How can a small helical protein grip a surface that mixes charged side chains, exposed aromatic rings and loop backbone? Charges need partners, rings need cover, and backbone groups need hydrogen bonds to replace the water they give up. That is the problem posed by this site on an ASCH domain-containing protein from Cohaesibacter.

The target: MTKLTAATQAFFDAYLDTLSLQQREAMACRHVAADYFCADEVNANLCADLVLRDEKRASCGLAYWVDSGQERMPQVGDLLIVQNWNRNPVALVELIAVDRLPFRAIDADFAAAEGEGDKSYTWWRAVHWDFFAKEFEEIGGAMRDDVEIITERFRRLWPAA

The starting 63-residue minibinder: MTFKDIEELRQKYAGSPQLQAIVEEFKEVYAKIDSPEERREFIEEARRILGKAYRRERHGQAQ

The two are predicted to dock like this:
């Protein structure tokens, strides 16, 4: 199990305290991590708010980072403590689906689930193409429609609705 | 006691105020770990977390 900061552990413990003994035992074996979305204060705080409002229910990244061992392969049942930019915990989410598919196969339903911008496929595709193209520049490749993406879908466990 | 692995991370990410703040928080957690095995596991995870955050800063974010 990953060690958490005191504030993040207190947030997780508050959730665990709402559970029955059986539910708490089931949570004890889960992988738990803490992280924020996005690259700057405004967007990280916006994304944390979107998660809190159940508008952001998905995320994705290049399979390359997992395949090269630089990121852990996500698994259904993984827990994420979503932080704001200042790394204060905002929400606890649980991964409920993980998929690996070519970029061209990602659809409007996923773009809406990711919940960013105007939630349209057109906005989602333009932003993610640009981001992944920049990542490929760093690793010596070029973005293509058939690059593999790992998608994650999640639901908010805490705070309760 | 010397925290060589944590100091390497601090130096590697010296150019990012956000990543430095994360390293300082990790240093506090790391100092409380007694097991060498748990320390090694924590450092490996810390490297992945910091690396991902660093890539986000360099490339912008689309999530």
């Amino acid at each position: 199990m990953t060690k958490l900061t005191a504030a993040t552990q207190a947030f997780f413990d508050a959730y665990l305290d709402t559970l029955s003994l059986q539910q708490r035992e089931a949570m004890a074996c889960r992988h738990v991590a803490a992280d924020y979305f996005c690259a700057d204060e405004v967007n990280a705080n916006l994304c944390a708010d979107l998660v809190l409002r159940d508008e952001k229910r998905a995320s994705c990244g290049l399979a390359y980072w997992v395949d090269s061992g630089q990121e852990r392969m996500p698994q259904v049942g993984d827990l994420l403590i979503v932080q704001n930019w200042n790394r204060n915990p905002v929400a606890l989410v649980e991964l409920i689906a993980v998929d690996r598919l070519p970029f061209r196969a990602i659809d409007a339903d996923f773009a809406a689930a990711e919940g960013e911008g105007d939630k349209s496929y057109t906005w989602w595709r333009a932003v993610h193409w640009d981001f992944f193209a920049k990542e490929f520049e760093e690793i010596g490749g070029a973005m293509r429609d058939d690059v593999e993406i790992i998608t994650e879908r999640f639901r908010r466990l805490w705070p309760a609705a | 006691m010397t925290f060589k692995d944590i100091e390497e991370l601090r130096q590697k990410y010296a150019g990012s105020p956000q990543l430095q703040a994360i390293v300082e928080e990790f240093k506090e957690v790391y100092a409380k770990i007694d097991s060498p095995e748990e320390r090694r596991e924590f450092i490996e995870e810390a490297r992945r977390i910091l690396g991902k955050a660093y890539r986000r800063e360099r490339h912008g974010q689309a999530q």

Every structure and binding effect described here is predicted by computation, not measured. All swaps are in the binder, and residues belong to it unless identified as the target's.

Problem: Does E25R+E38K+Q61R+A62G bind more tightly than the starting design?

Solution: No, it is predicted to bind far less tightly, and it finds no reliable pose. On helix 2, E25 forms a salt bridge with target R87, so arginine there may bring repulsion. Glycine may also loosen the end of helix 3, where A62 rests on target F131.

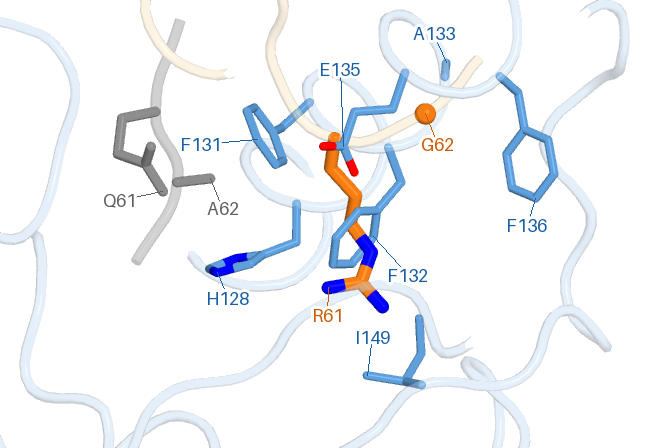
Q61R+A62G on the earlier pose near target H128 and F131, with old side chains gray, new ones orange and target residues blue. Only one of the repeated predictions is pictured each time, with dashes for its possible hydrogen bonds; the text follows the consensus of the predictions, so the two can differ.

Problem: Which way does affinity move with I22L+E45D+R48N+A62E?

Solution: Downward, in the prediction. The pose shifts, L22 lacks isoleucine's contact with target Y36, and N48 lacks arginine's hydrogen bond to the backbone of target G69. E62 sits near a like charge, target E137. New salt bridges from K52 apparently cannot compensate.

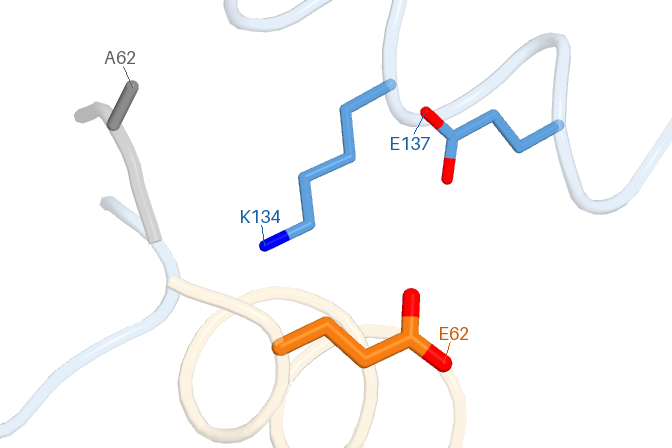
A62E near target K134 and E137, with the old binder laid onto the new pose.

Problem: Suppose we introduce F42Q+R55H+R58W+A62T. What happens to binding?

Solution: It would probably weaken greatly, and no convincing complex emerges. The swaps remove two helix 3 arginines that pair with target E71 and E138, plus the ring lying against target K3. Any of these losses could matter.

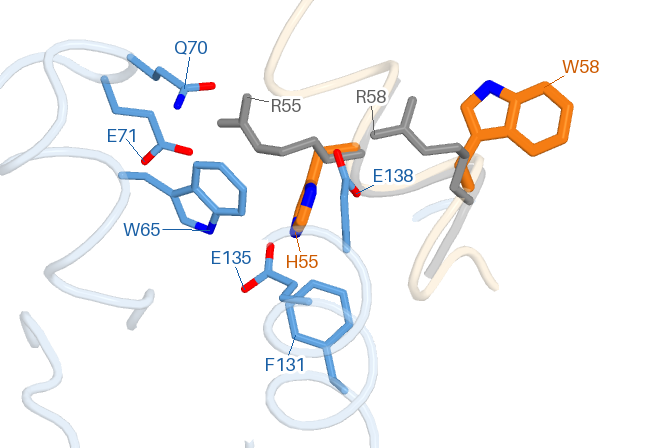
R55H+R58W on the earlier pose near target W65, E71 and E138.

Problem: True or false: with L19F+E25N+R58M, the binder binds less well than the starting design.

Solution: True, predicted binding is far poorer, with no dependable placement. L19 only grazes the target, so suspicion falls on neutralizing E25 and R58, which removes their salt bridges to target R87 and E138.

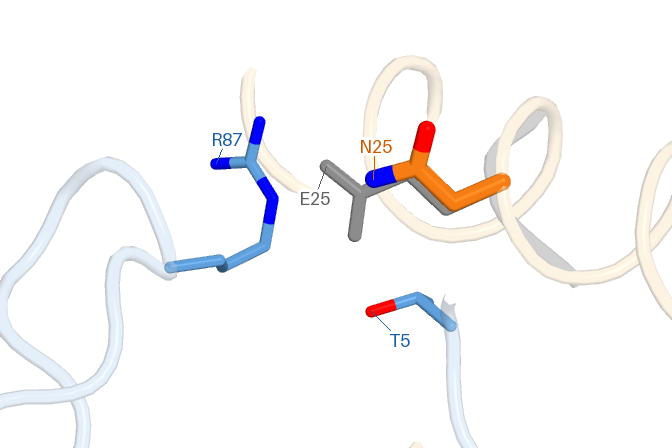
E25N on the earlier pose near target T5 and R87.

Problem: Does F26V+V29I+I49F bind more tightly than the starting design?

Solution: Yes, it is predicted to. Positions 26 and 49, on helices 2 and 3, previously made no steady contact. Now both touch target M1, and F49 also reaches target D35. I29 keeps its hold on target K3, while E45 gains a hydrogen bond to the backbone of target T2. Enclosing the greasy methionine plausibly outweighs two lost hydrogen bonds to target Y36. All three swaps carry forward into the best design so far.

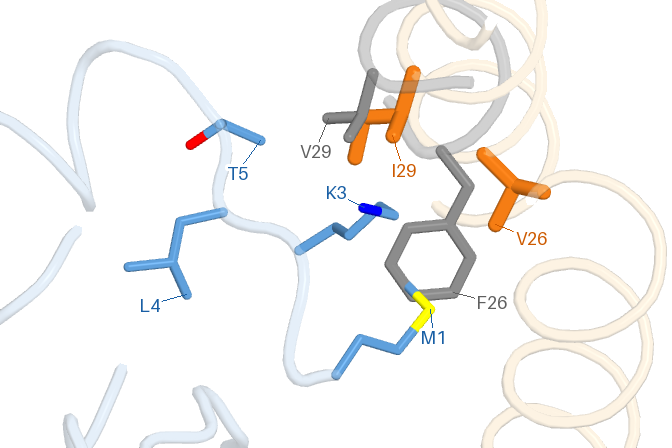
V29I+F26V beside target M1, K3, L4 and T5.

Problem: Which way does affinity move with L19D+F42W+E45Q+Q61M?

Solution: Sharply downward, by prediction, leaving the pose uncertain. F42 and E45 fit against the target's first three residues, where a larger ring may crowd and an amide may hydrogen-bond less well than a carboxylate.

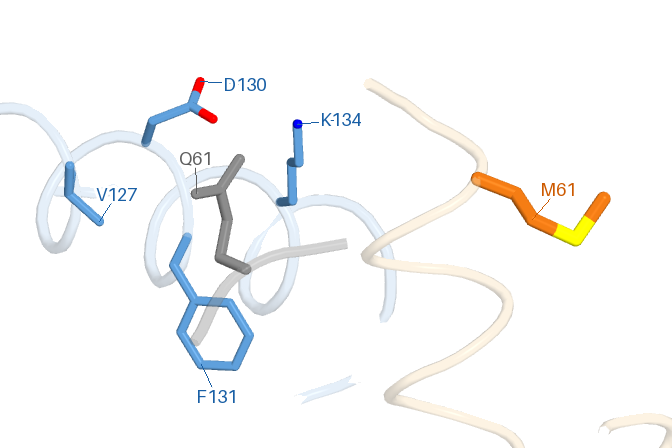
Q61M on the earlier pose near target F131 and K134.

Problem: Suppose we introduce Q18H+E25D+Y54D+H59L. What happens to binding?

Solution: It would likely improve. H18 hydrogen-bonds to target Y36 and lies against that ring and target W85. The shorter D25 preserves the salt bridge to target R87. L59 gives up histidine's hydrogen bond to target E138 but still covers target F131, a natural partner for leucine. D54 makes no steady contact, while E28 newly engages target T5 and A6. The credit cannot be divided, and all four swaps join the best design so far.

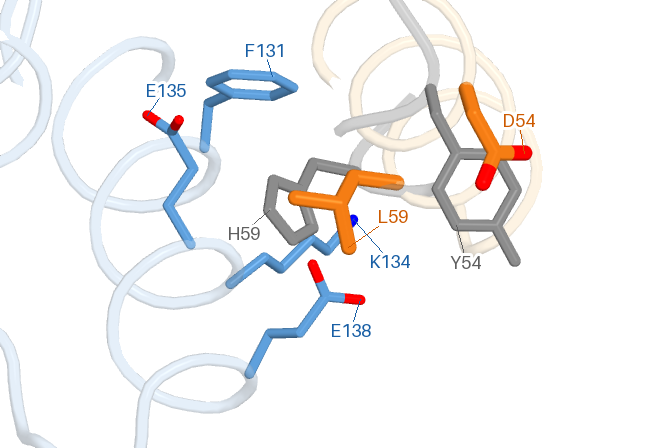
H59L+Y54D with target F131, K134, E135 and E138.

Problem: True or false: with E28N+K52M+L59F+Q63M, the binder binds less well than the best design so far.

Solution: True, and by a wide predicted margin, with no trustworthy pose. K52 bridges target D35 and E71, and methionine offers similar length without the charge. Changing E28 and enlarging L59 may add to the damage.

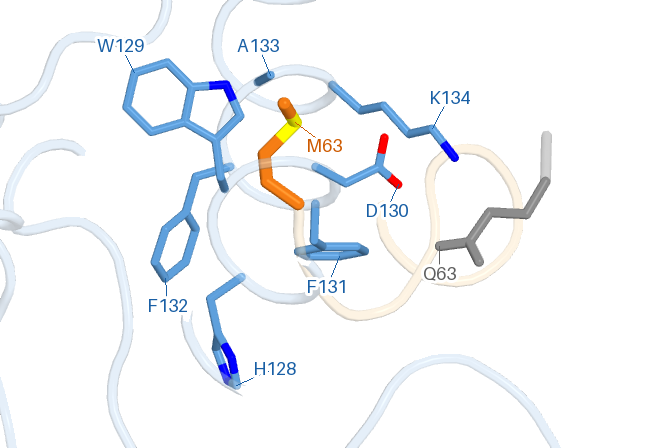
Q63M on the earlier pose near target F131 and K134.

Problem: Does E28R+F49L+R58A bind more tightly than the best design so far?

Solution: No, far less tightly in the model. All three positions lose their steady contacts: 28 with target T5 and A6, 49 with target M1 and D35, and 58 with target E138. Leucine is hydrophobic, but seems to lack the ring's reach.

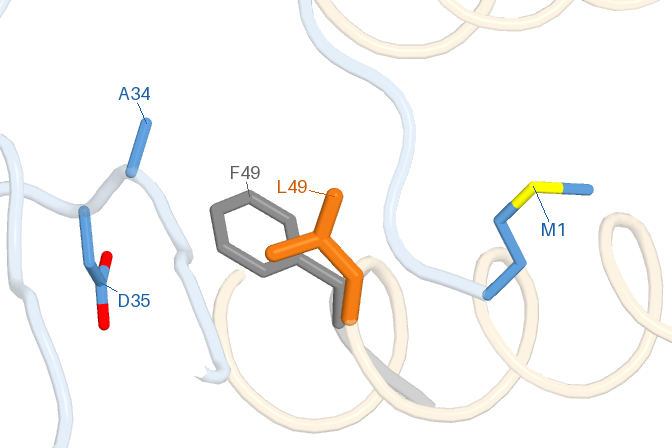
F49L beside target M1, A34 and D35.

Problem: Which way does affinity move with M1Q+K27E+G51A+A53S?

Solution: Nowhere much; predicted affinity stays put. Position 53 only brushes target Y36 before and after, and the others make no steady contact, which likely explains the indifference. These swaps are not kept.

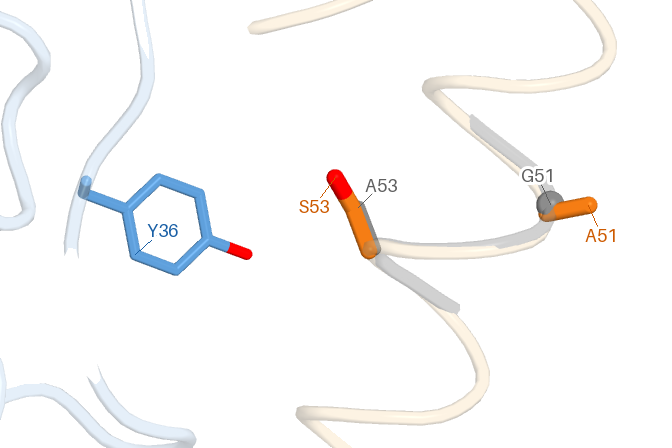
A53S+G51A with target Y36.

Problem: Suppose we introduce I29L+I33W+F49I+R55Y. What happens to binding?

Solution: It would probably weaken. L29 and W33 retain their predecessors' contacts, but I49 and V26 both let go of target M1. Y55 touches more of the target, including I139, yet trades salt bridges with target E71 and E135 for a hydrogen bond to the latter. Broader contact need not repay lost charge pairing.

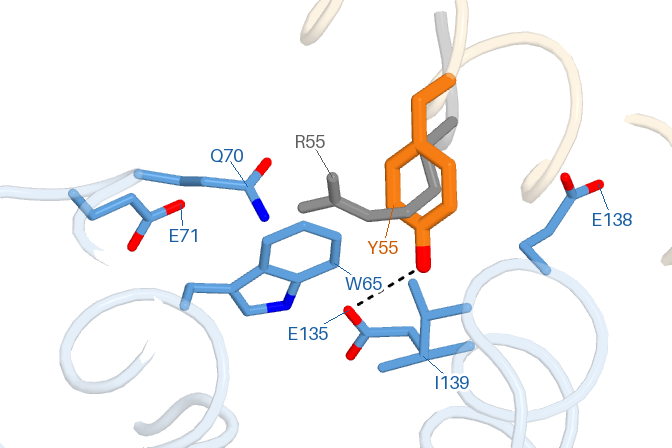
R55Y among target W65, E71, E135 and I139.

Problem: True or false: with I33L+E45R+R56F, the binder binds less well than the best design so far.

Solution: True, it is expected to bind much less well, and its position is unresolved. R56 pairs with target D35 and donates hydrogen bonds to the backbone of target Y36 and C38; phenylalanine can do neither. E45R also reverses the charge beside target T2.

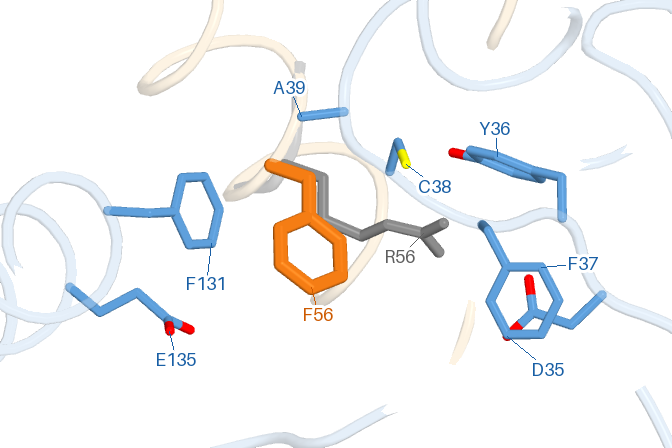
R56F on the earlier pose near target D35, Y36 and C38.

Problem: Does V26M+I29Y+A46P bind more tightly than the best design so far?

Solution: No, predicted binding falls steeply, without a credible pose. Larger side chains at 26 and 29 may crowd the target's N-terminal segment. Proline, lacking a backbone NH, could also disrupt helix 3.

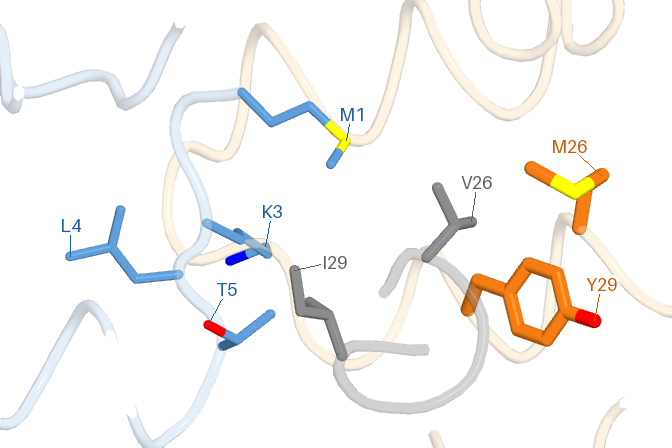
I29Y+V26M on the earlier pose near target M1, K3, L4 and T5.

Problem: Which way does affinity move with I22A+E38R+R48W?

Solution: The model sends it far downward. A22 touches target R87, and W48 keeps arginine's contact with target Q70. The clearest suspect is position 38, where a salt bridge to target K3 becomes a meeting of positive charges.

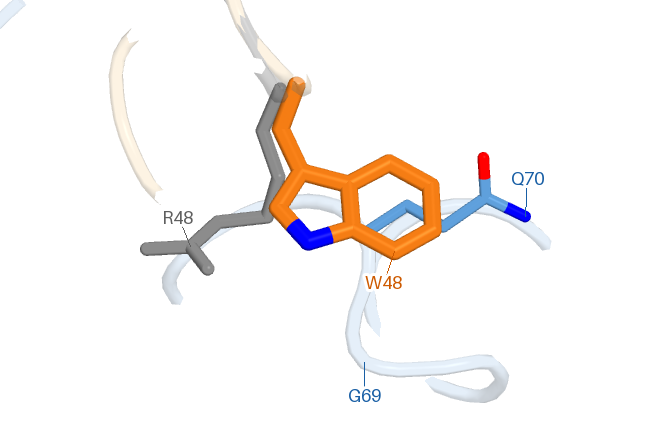
R48W beside target G69 and Q70.

Problem: Suppose we introduce K12E+R48K+F49Y+D54A. What happens to binding?

Solution: Probably little change at all. Y49 preserves the ring's packing on target M1 and D35 and adds a hydrogen bond to the latter. K48 trades contact with target Q70 for a hydrogen bond to the backbone of target G69, while positions 12 and 54 stay clear. The new bonds may merely replace bonds to water. The best design so far stands.

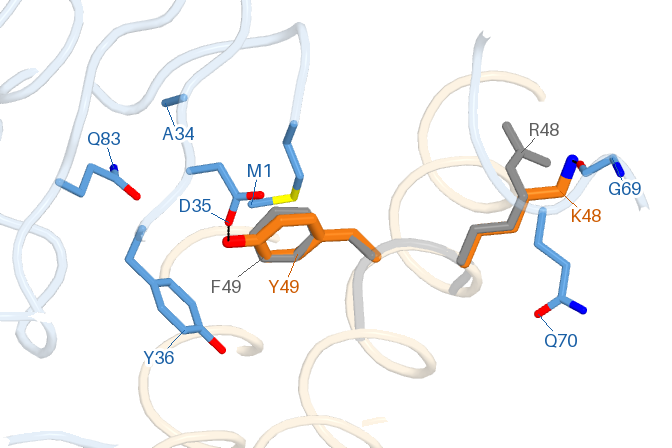
F49Y+R48K with target M1, D35, G69 and Q70.

Problem: True or false: with H18Y+A21R+R55K+R56E, the binder binds less well than the best design so far.

Solution: True, predicted binding is much weaker, and no arrangement is convincing. R56E puts an acid where arginine paired with target D35, and A21R adds positive charge near target R87. Either could repel, so the gentler swaps cannot be judged separately.

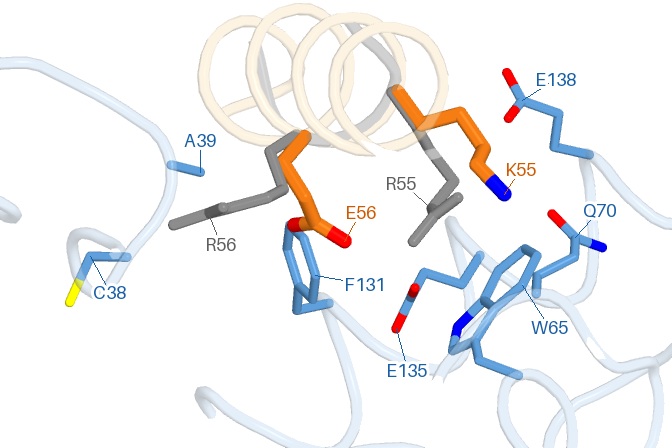
R56E+R55K on the earlier pose near target C38, W65 and E135.

Problem: Does E38I+F42Y+E45W+Q63Y bind more tightly than the best design so far?

Solution: No, less tightly, as modelled. I38 touches target M1 but forfeits the salt bridge to target K3. W45 loses the hydrogen bonds to target T2, and positions 26, 42 and 49 release target M1. New contacts from the terminal Y63 to target C38, C47 and E116 apparently do not make up for this.

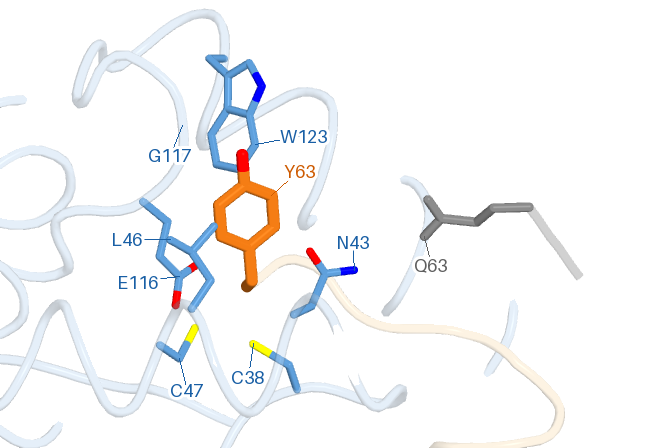
Q63Y near target C38, C47 and E116, with the old binder laid onto the new pose.

The best candidate overall carries F26V+V29I+I49F together with Q18H+E25D+Y54D+H59L. It has a confidently modelled interface and is predicted to bind better than the start.

Its sequence: MTFKDIEELRQKYAGSPHLQAIVEDVKEIYAKIDSPEERREFIEEARRFLGKADRRERLGQAQ

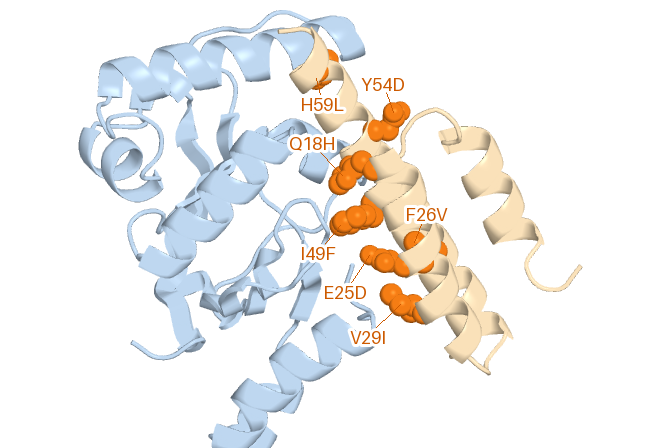
The final complex, with the target pale blue, the binder pale orange and side chains that differ from the start as orange spheres.

So what does this target want? Because swaps came in groups, each preference is an inference. The predictions favor a hydrophobic cradle for the target's N-terminal segment: compact V26 and I29, F42, and a ring at 49, either phenylalanine or tyrosine. Around it they favor E45 for target T2, E38 for target K3, E28 for target T5 and A6, and an acid at 25 for target R87.

Along helix 3 they favor positive charge, with K52, R55, R56 and R58 meeting target D35, E71, E135 and E138. H18 against target Y36 and W85, and L59 against target F131, cover the exposed rings. The predictions argue against reversing or neutralizing the paired charges, crowding the cradle, replacing the ring at 49 with a branched side chain, or putting proline inside helix 3.